# A minibinder on the strand edge of a spore coat protein U/FanG domain

The binder covers a stretch of β-strands and neighbouring loops on a Spore coat protein U/FanG domain-containing protein from Mangrovibacter. One binder strand pairs with the target's C-terminal strand, while a helix lies across the adjoining surface. A model predicts all the structures and binding effects described here; nothing has been tested in an assay.

Target sequence: MKVKNIAYACALAVISFANQADDNTSMHVTLQVMKSCSLSASDMDFSRHSSADTSEITASSELSITCTKGTPWKLTADSADQANGTFYLHPSSDMTDAANIAYKLYSDASKSEQITSTDGLESTGTGTLQNQTLYGVIEANALTSAVAGQYDDDVNLYLTY

Starting 63-residue binder: DEEIFEGLHYEFSYENGRNLLAASRKDGEPPTEEELEAVREFMRERQRERRKKRKKKKKKKKK

The two are predicted to dock like this:
Amino acid sequence: MKVKNIAYACALAVISFANQADDNTSMHVTLQVMKSCSLSASDMDFSRHSSADTSEITASSELSITCTKGTPWKLTADSADQANGTFYLHPSSDMTDAANIAYKLYSDASKSEQITSTDGLESTGTGTLQNQTLYGVIEANALTSAVAGQYDDDVNLYLTY
Amino acid sequence: DEEIFEGLHYEFSYENGRNLLAASRKDGEPPTEEELEAVREFMRERQRERRKKRKKKKKKKKK
């Protein structure tokens, strides 16, 4: 009878030794990596054209976009006088009776993906530089009645993520 | 100033007559359409101010 009770005490000691393996002191360590994007762009230059030029006129701008890997992003554009996706080249202030010249922006050379204030280029960040080309298009025959001189426009670019 | 868009993280730059803005919400989600429209209106107003300044300068040069 008493010898069986001593065997129980030895079994309890073994159980007590096993419980040491479960108690670990730990430190909670954290890092937050924030989503981040940057954007730069080259100028867009339609260059020189005669008012007798009846062809469609195109120009391009190179965008440099860097977003944190896996971050969806969207590029859109507007200006103070943009309307329904149409942008306007403005005549120099010393030009009399000169109208604005309409143009549109596209994310592709085939003009299937227009850039507006709400519609734009969408992609996902790679963590490295993504090069993108924007295309400006002046429609055929748009220069027929144009007054000779310099035209310019300023465009706002928005990269949202 | 940079505080005018409460709730947004943004990076603004001005390059060669262009306003460039990269923006997200502080909670890590994309800006809402209301937030983005407020940003667009701010940027359009800055553009209007620059155009007005350029027209005034060119008008003085003509005289």

Substitutions always refer to the binder. Each step is compared with the running best, initially the starting design.

## The paired strand and the helix

Step 1. What do E11D and L21A in the strands, with K62R at the helix tip, do?

Result: They are predicted to weaken binding. A21 keeps its backbone hydrogen bonds to target L157 and L159 and still touches Y158, but binder A22 loses its packing against target C37 and L159. D11 has no steady contact, and R62 still meets target D94. Smaller side chains may leave the strands less snugly seated.

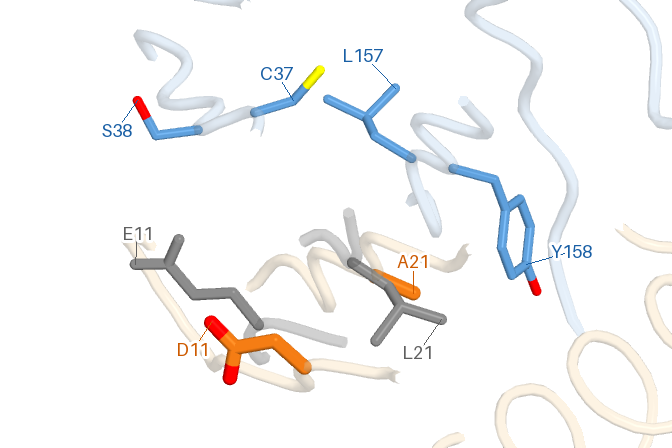
L21A and E11D near target C37, S38, L157 and Y158, with old side chains gray, new ones orange and target residues blue. Dashes in these pictures mark polar contacts in a single prediction; a bond that most other predictions lack is treated as absent in the text.

Step 2. How does the helix respond to R40F and R44L?

Result: Binding is predicted to weaken greatly, and the model finds no reliable placement for the binder. R40 had hydrogen-bonded to the backbone of target S117, and R44 had formed a salt bridge with target D78. Hydrophobic side chains can do neither, a plausible cause.

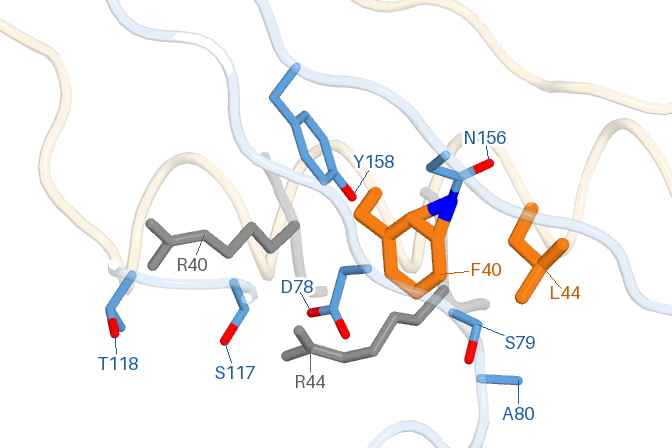
R40F and R44L beside target D78, S117 and Y158.

## The loops flanking the paired strand

Step 3. What follows from R18N, at the start of the paired strand, with P30V and P31D in the loop after it?

Result: The trio is predicted to weaken binding sharply. N18 hydrogen-bonds to target D43, replacing arginine's salt bridge there and its bonds to the A41 and S42 backbone. The prolines' contacts with target Y161 and T160 vanish, as does binder G28's bond to target K35. Proline restricts the backbone, so the loop may have loosened.

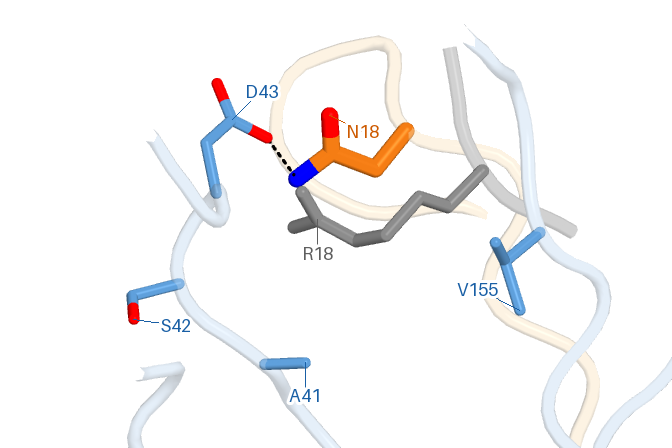
R18N beside target A41, S42 and D43.

Step 4. What about E11Q in the first strand, P30A in the loop and R44I in the helix?

Result: These are predicted to weaken binding. I44 still rests against target D78 and A80 but cannot form the salt bridge. A30 only grazes target Y161, and binder P31 leaves target T160. Q11 stays peripheral, making the helix and loop the likelier culprits.

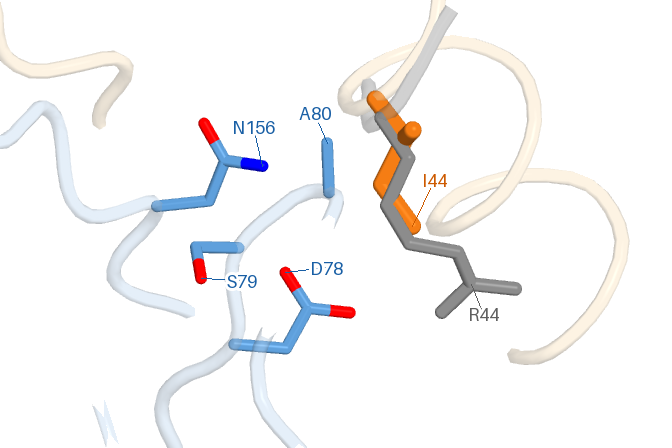
R44I beside target D78, S79 and A80.

Step 5. What happens with G7D and N16R in the early loops, plus R18I?

Result: The combination is predicted to weaken binding severely, with no trustworthy docked structure. G7 had no steady contact, N16 brushed target D43, and R18 formed a salt bridge with it. Glycine and asparagine often suit tight turns, so the trouble could lie in the binder's own shape.

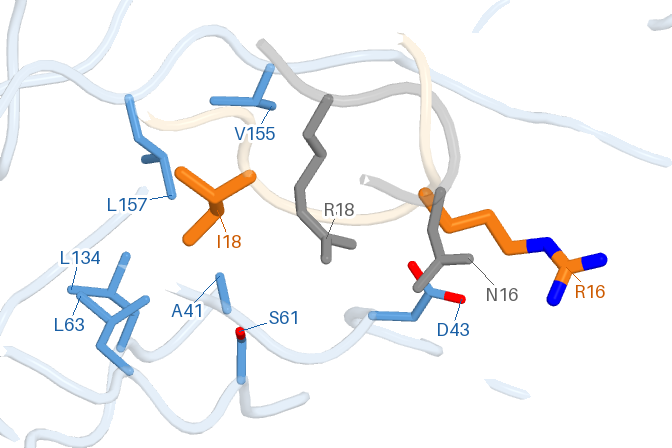
R18I and N16R, laid onto the earlier design's pose, near target A41, D43 and L157.

## Along the strand pairing

Step 6. How do Y14H in the first strand and A23Y in the paired strand fare?

Result: They are predicted to strengthen binding, and both enter the running best. Y23 keeps the backbone bonds to target L159 and Y161 and adds packing against T160, although the binder's loop prolines lose their packing. Binder N19 gains a backbone bond to target V155, extending the pairing. Position 14 makes no steady contact either way, though an indirect contribution is possible.

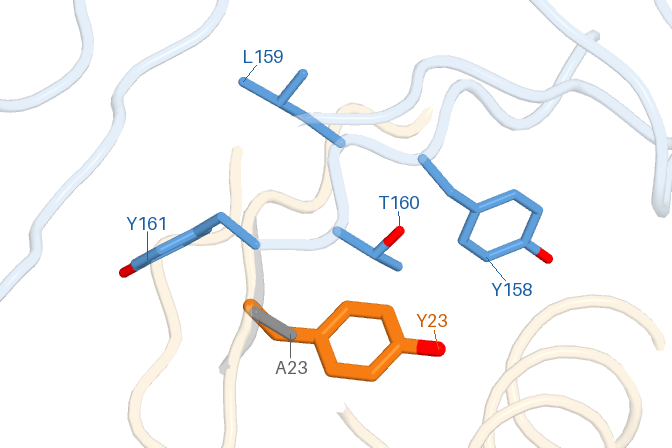
A23Y beside target L159, T160 and Y161.

Step 7. What comes of E15D in the first strand and N19Q in the paired one?

Result: Despite their chemical similarity to the originals, they are predicted to weaken binding greatly. Q19 still bonds to target N156 and L157 but loses the backbone link to V155. The shorter D15 gives up a light touch on target S40 and A41. Side-chain length may matter at this end of the pairing.

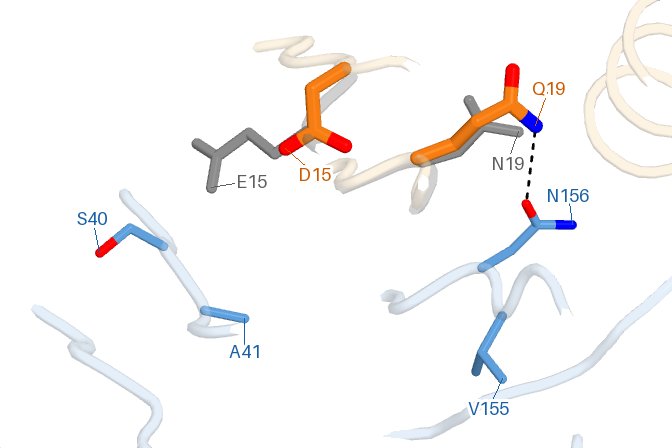
N19Q and E15D near target S40, A41, V155 and N156.

Step 8. What is the effect of E15M and Y23V in the strands, with P31V in the loop?

Result: The set is predicted to weaken binding. V23 preserves the backbone pairing but drops the packing against target T160, and binder A22 leaves target C37. M15 and V31 remain marginal contacts. New contacts elsewhere, including a bond from binder S24 to target Y161, apparently do not compensate.

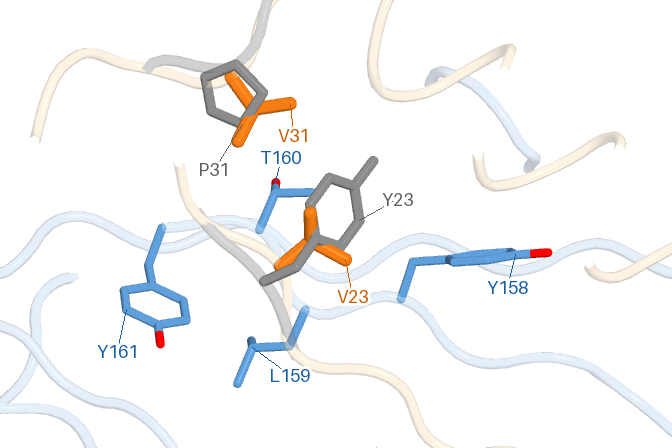
Y23V and P31V near target T160 and Y161.

Step 9. What do N16Q and R18K do around the turn into the paired strand?

Result: They are predicted to weaken binding drastically, leaving the binder's position uncertain. In the running best, N16 lies against target D43, while R18 engages target A41, S42 and D43. Lysine retains the charge, so charge alone seems insufficient; the longer residue at 16 could equally be responsible.

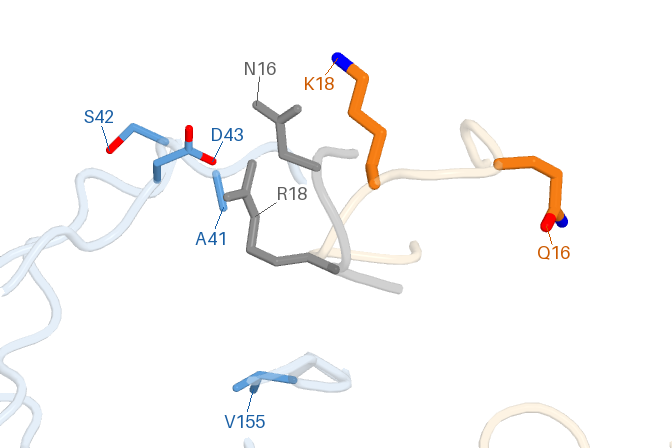
R18K and N16Q, laid onto the earlier design's pose, near target A41, S42 and D43.

Step 10. What of E15G and Y23A in the strands, together with R51I in the helix?

Result: Binding is predicted to weaken substantially. I51 forfeits salt bridges to target D81 and D153. A23 no longer packs against target T160, though the binder's prolines regain their contacts. Binder N19 again loses target V155, perhaps because flexible G15 unsettles the nearby turn.

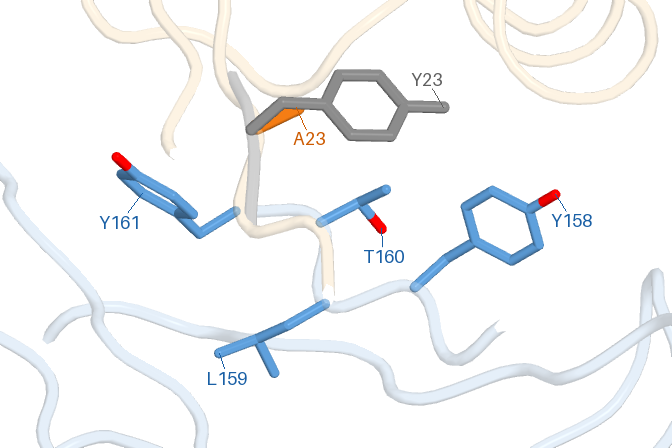
Y23A beside target L159, T160 and Y161.

## The helix face and the strand beside it

Step 11. How does the design respond to Y23I in the paired strand and Q47N in the helix?

Result: The pair is predicted to strengthen binding and is carried forward. I23 keeps the backbone pairing, and binder P30 and P31 settle back onto target Y161 and T160. N47 gives up target S79 and A80, keeps its bond to the D154 backbone and adds one to N156. Isoleucine's preference for strands and asparagine's shorter reach may both help, even as binder R51 loses its salt bridges.

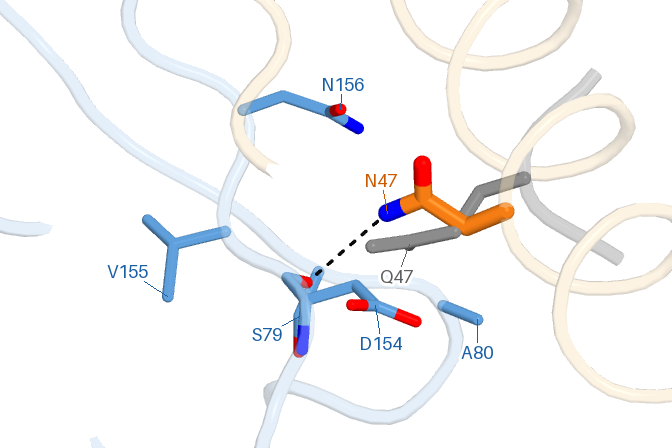
Q47N beside target S79, A80, D154 and N156.

Step 12. What happens with R18P in the paired strand and R44F in the helix?

Result: These are predicted to weaken binding greatly. F44 covers target D78, S79 and A80 without a salt bridge, although binder R40 picks one up with D78. P18 only skims target D43 and V155. Proline lacks a backbone NH and may distort the strand's start.

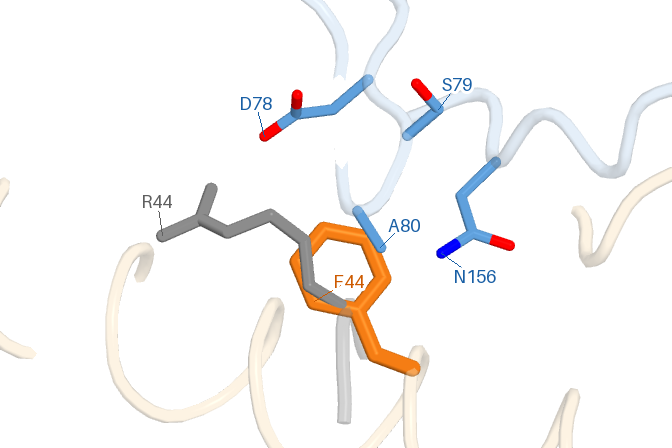
R44F beside target D78, S79 and A80.

Step 13. What follows from I23Q in the strand, with M43N and N47M in the helix?

Result: Together they are predicted to weaken binding by a wide margin. N43 trades packing against target Y158 for a hydrogen bond, while M47 trades hydrogen bonds to target D154 and N156 for packing. Q23 keeps the backbone pairing. The swap suggests that 43 suits a hydrophobic side chain and 47 a polar one.

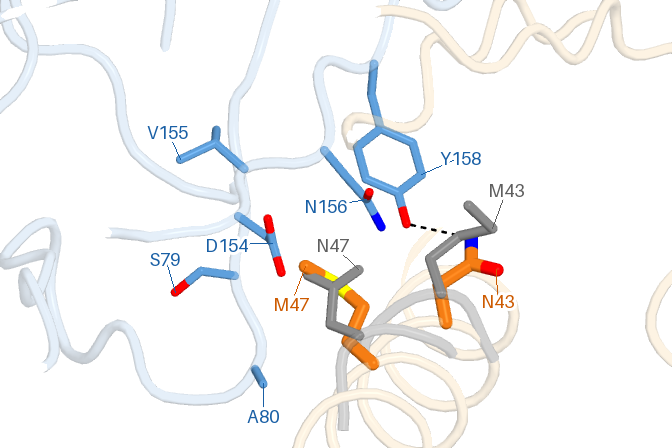
N47M and M43N near target D154, N156 and Y158.

Step 14. How do E15D in the first strand and L36H and K62Y in the helix fare?

Result: They are predicted to weaken binding. H36 and Y62 keep their predecessors' contacts with target T160 and D94, and D15 stays marginal. Binder N16 loses target D43, but otherwise the contacts explain little.

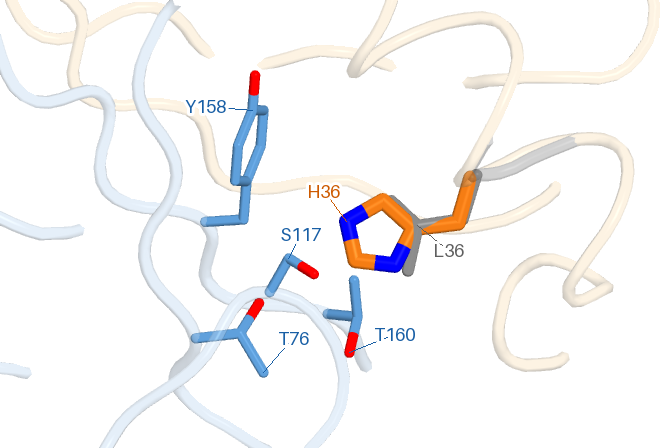
L36H near target Y158 and T160.

## The strand's inner face and the helix tip

Step 15. What do R18I and A22V in the paired strand, plus A38R in the helix, do?

Result: They are predicted to strengthen binding, and all join the running best. I18 leaves target D43 to pack against L157, while binder E15 and N16 gain hydrogen bonds to the target's A41 backbone. V22 reaches target C37 and Y161 as well as L159; R38 has no steady contact. Better hydrophobic packing is a plausible reason. R18I also appears in step 5, so its accompanying substitutions evidently matter.

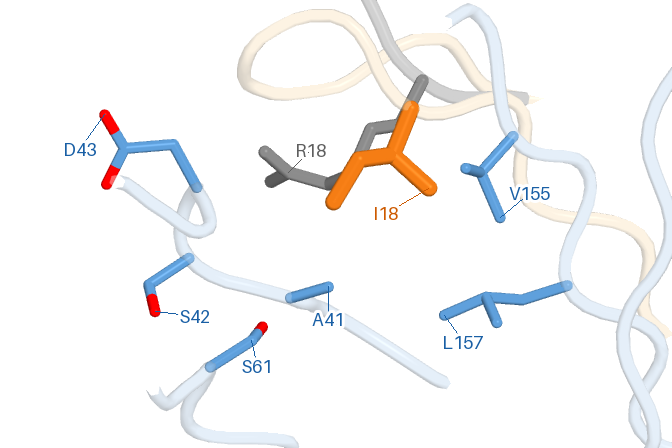
R18I near target A41, D43 and L157.

Step 16. What about the charge reversals E11K, in the first strand, and K58E, late in the helix?

Result: They are predicted to leave binding about the same and are not kept. K11 gains a bond to the target's C37 backbone, and E58 shifts its hydrogen bonding from target S92 to S93. These peripheral sites seem to accept either charge.

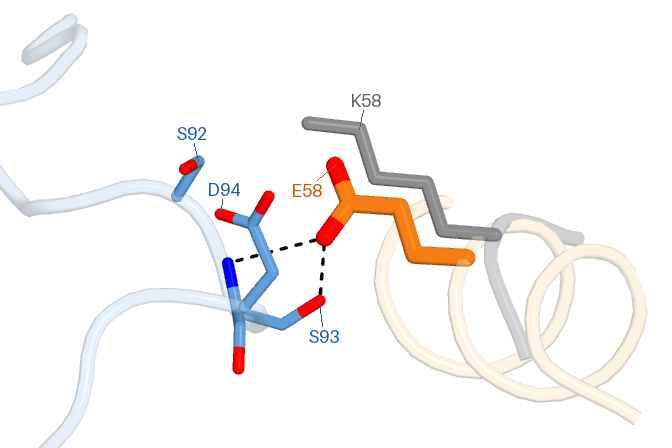
K58E beside target S92, S93 and D94.

## What this surface asks of a binder

The overall best comes from step 15. It carries Y14H, R18I, A22V, A23I, A38R and Q47N, has a confidently modelled interface, and is predicted to bind much more strongly than the starting design.

Final binder: DEEIFEGLHYEFSHENGINLLVISRKDGEPPTEEELERVREFMRERNRERRKKRKKKKKKKKK

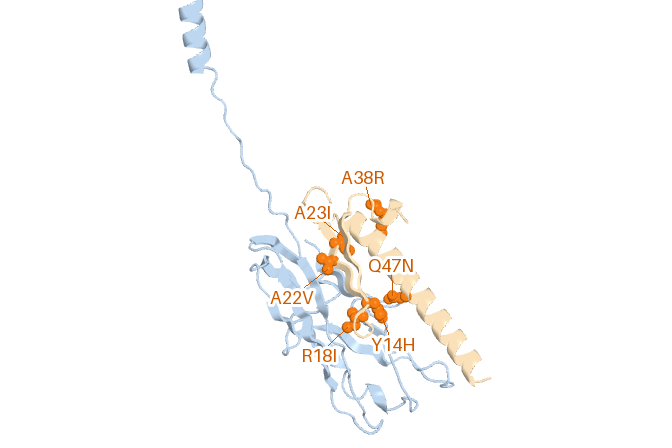
The final complex, with the target pale blue, the binder pale orange and side chains that differ from the start as orange spheres.

Every step combines substitutions, so individual preferences remain inferences. The predictions favor a binder strand paired from target V155 to Y161, with N19 bonding to target N156. Hydrophobic residues at binder positions 18 and 20–23 suit this strand, which meets target C37, L39, L157, Y158 and L159. They also favor keeping binder E15 and N16 near target A41, and P30 and P31 against the target's C-terminus.

On the helix, the predictions favor hydrophobic L36 and M43 against target T160 and Y158, arginines at 40 and 44 for target S117 and D78, and short, polar N47 for target D154 and N156. Binder R51 and R54 complement the acidic patch around target D154.

The predictions argue against hydrophobic replacements for binder R40, R44 or N47, proline at 18, longer residues at 16 or 19, and removing the loop prolines.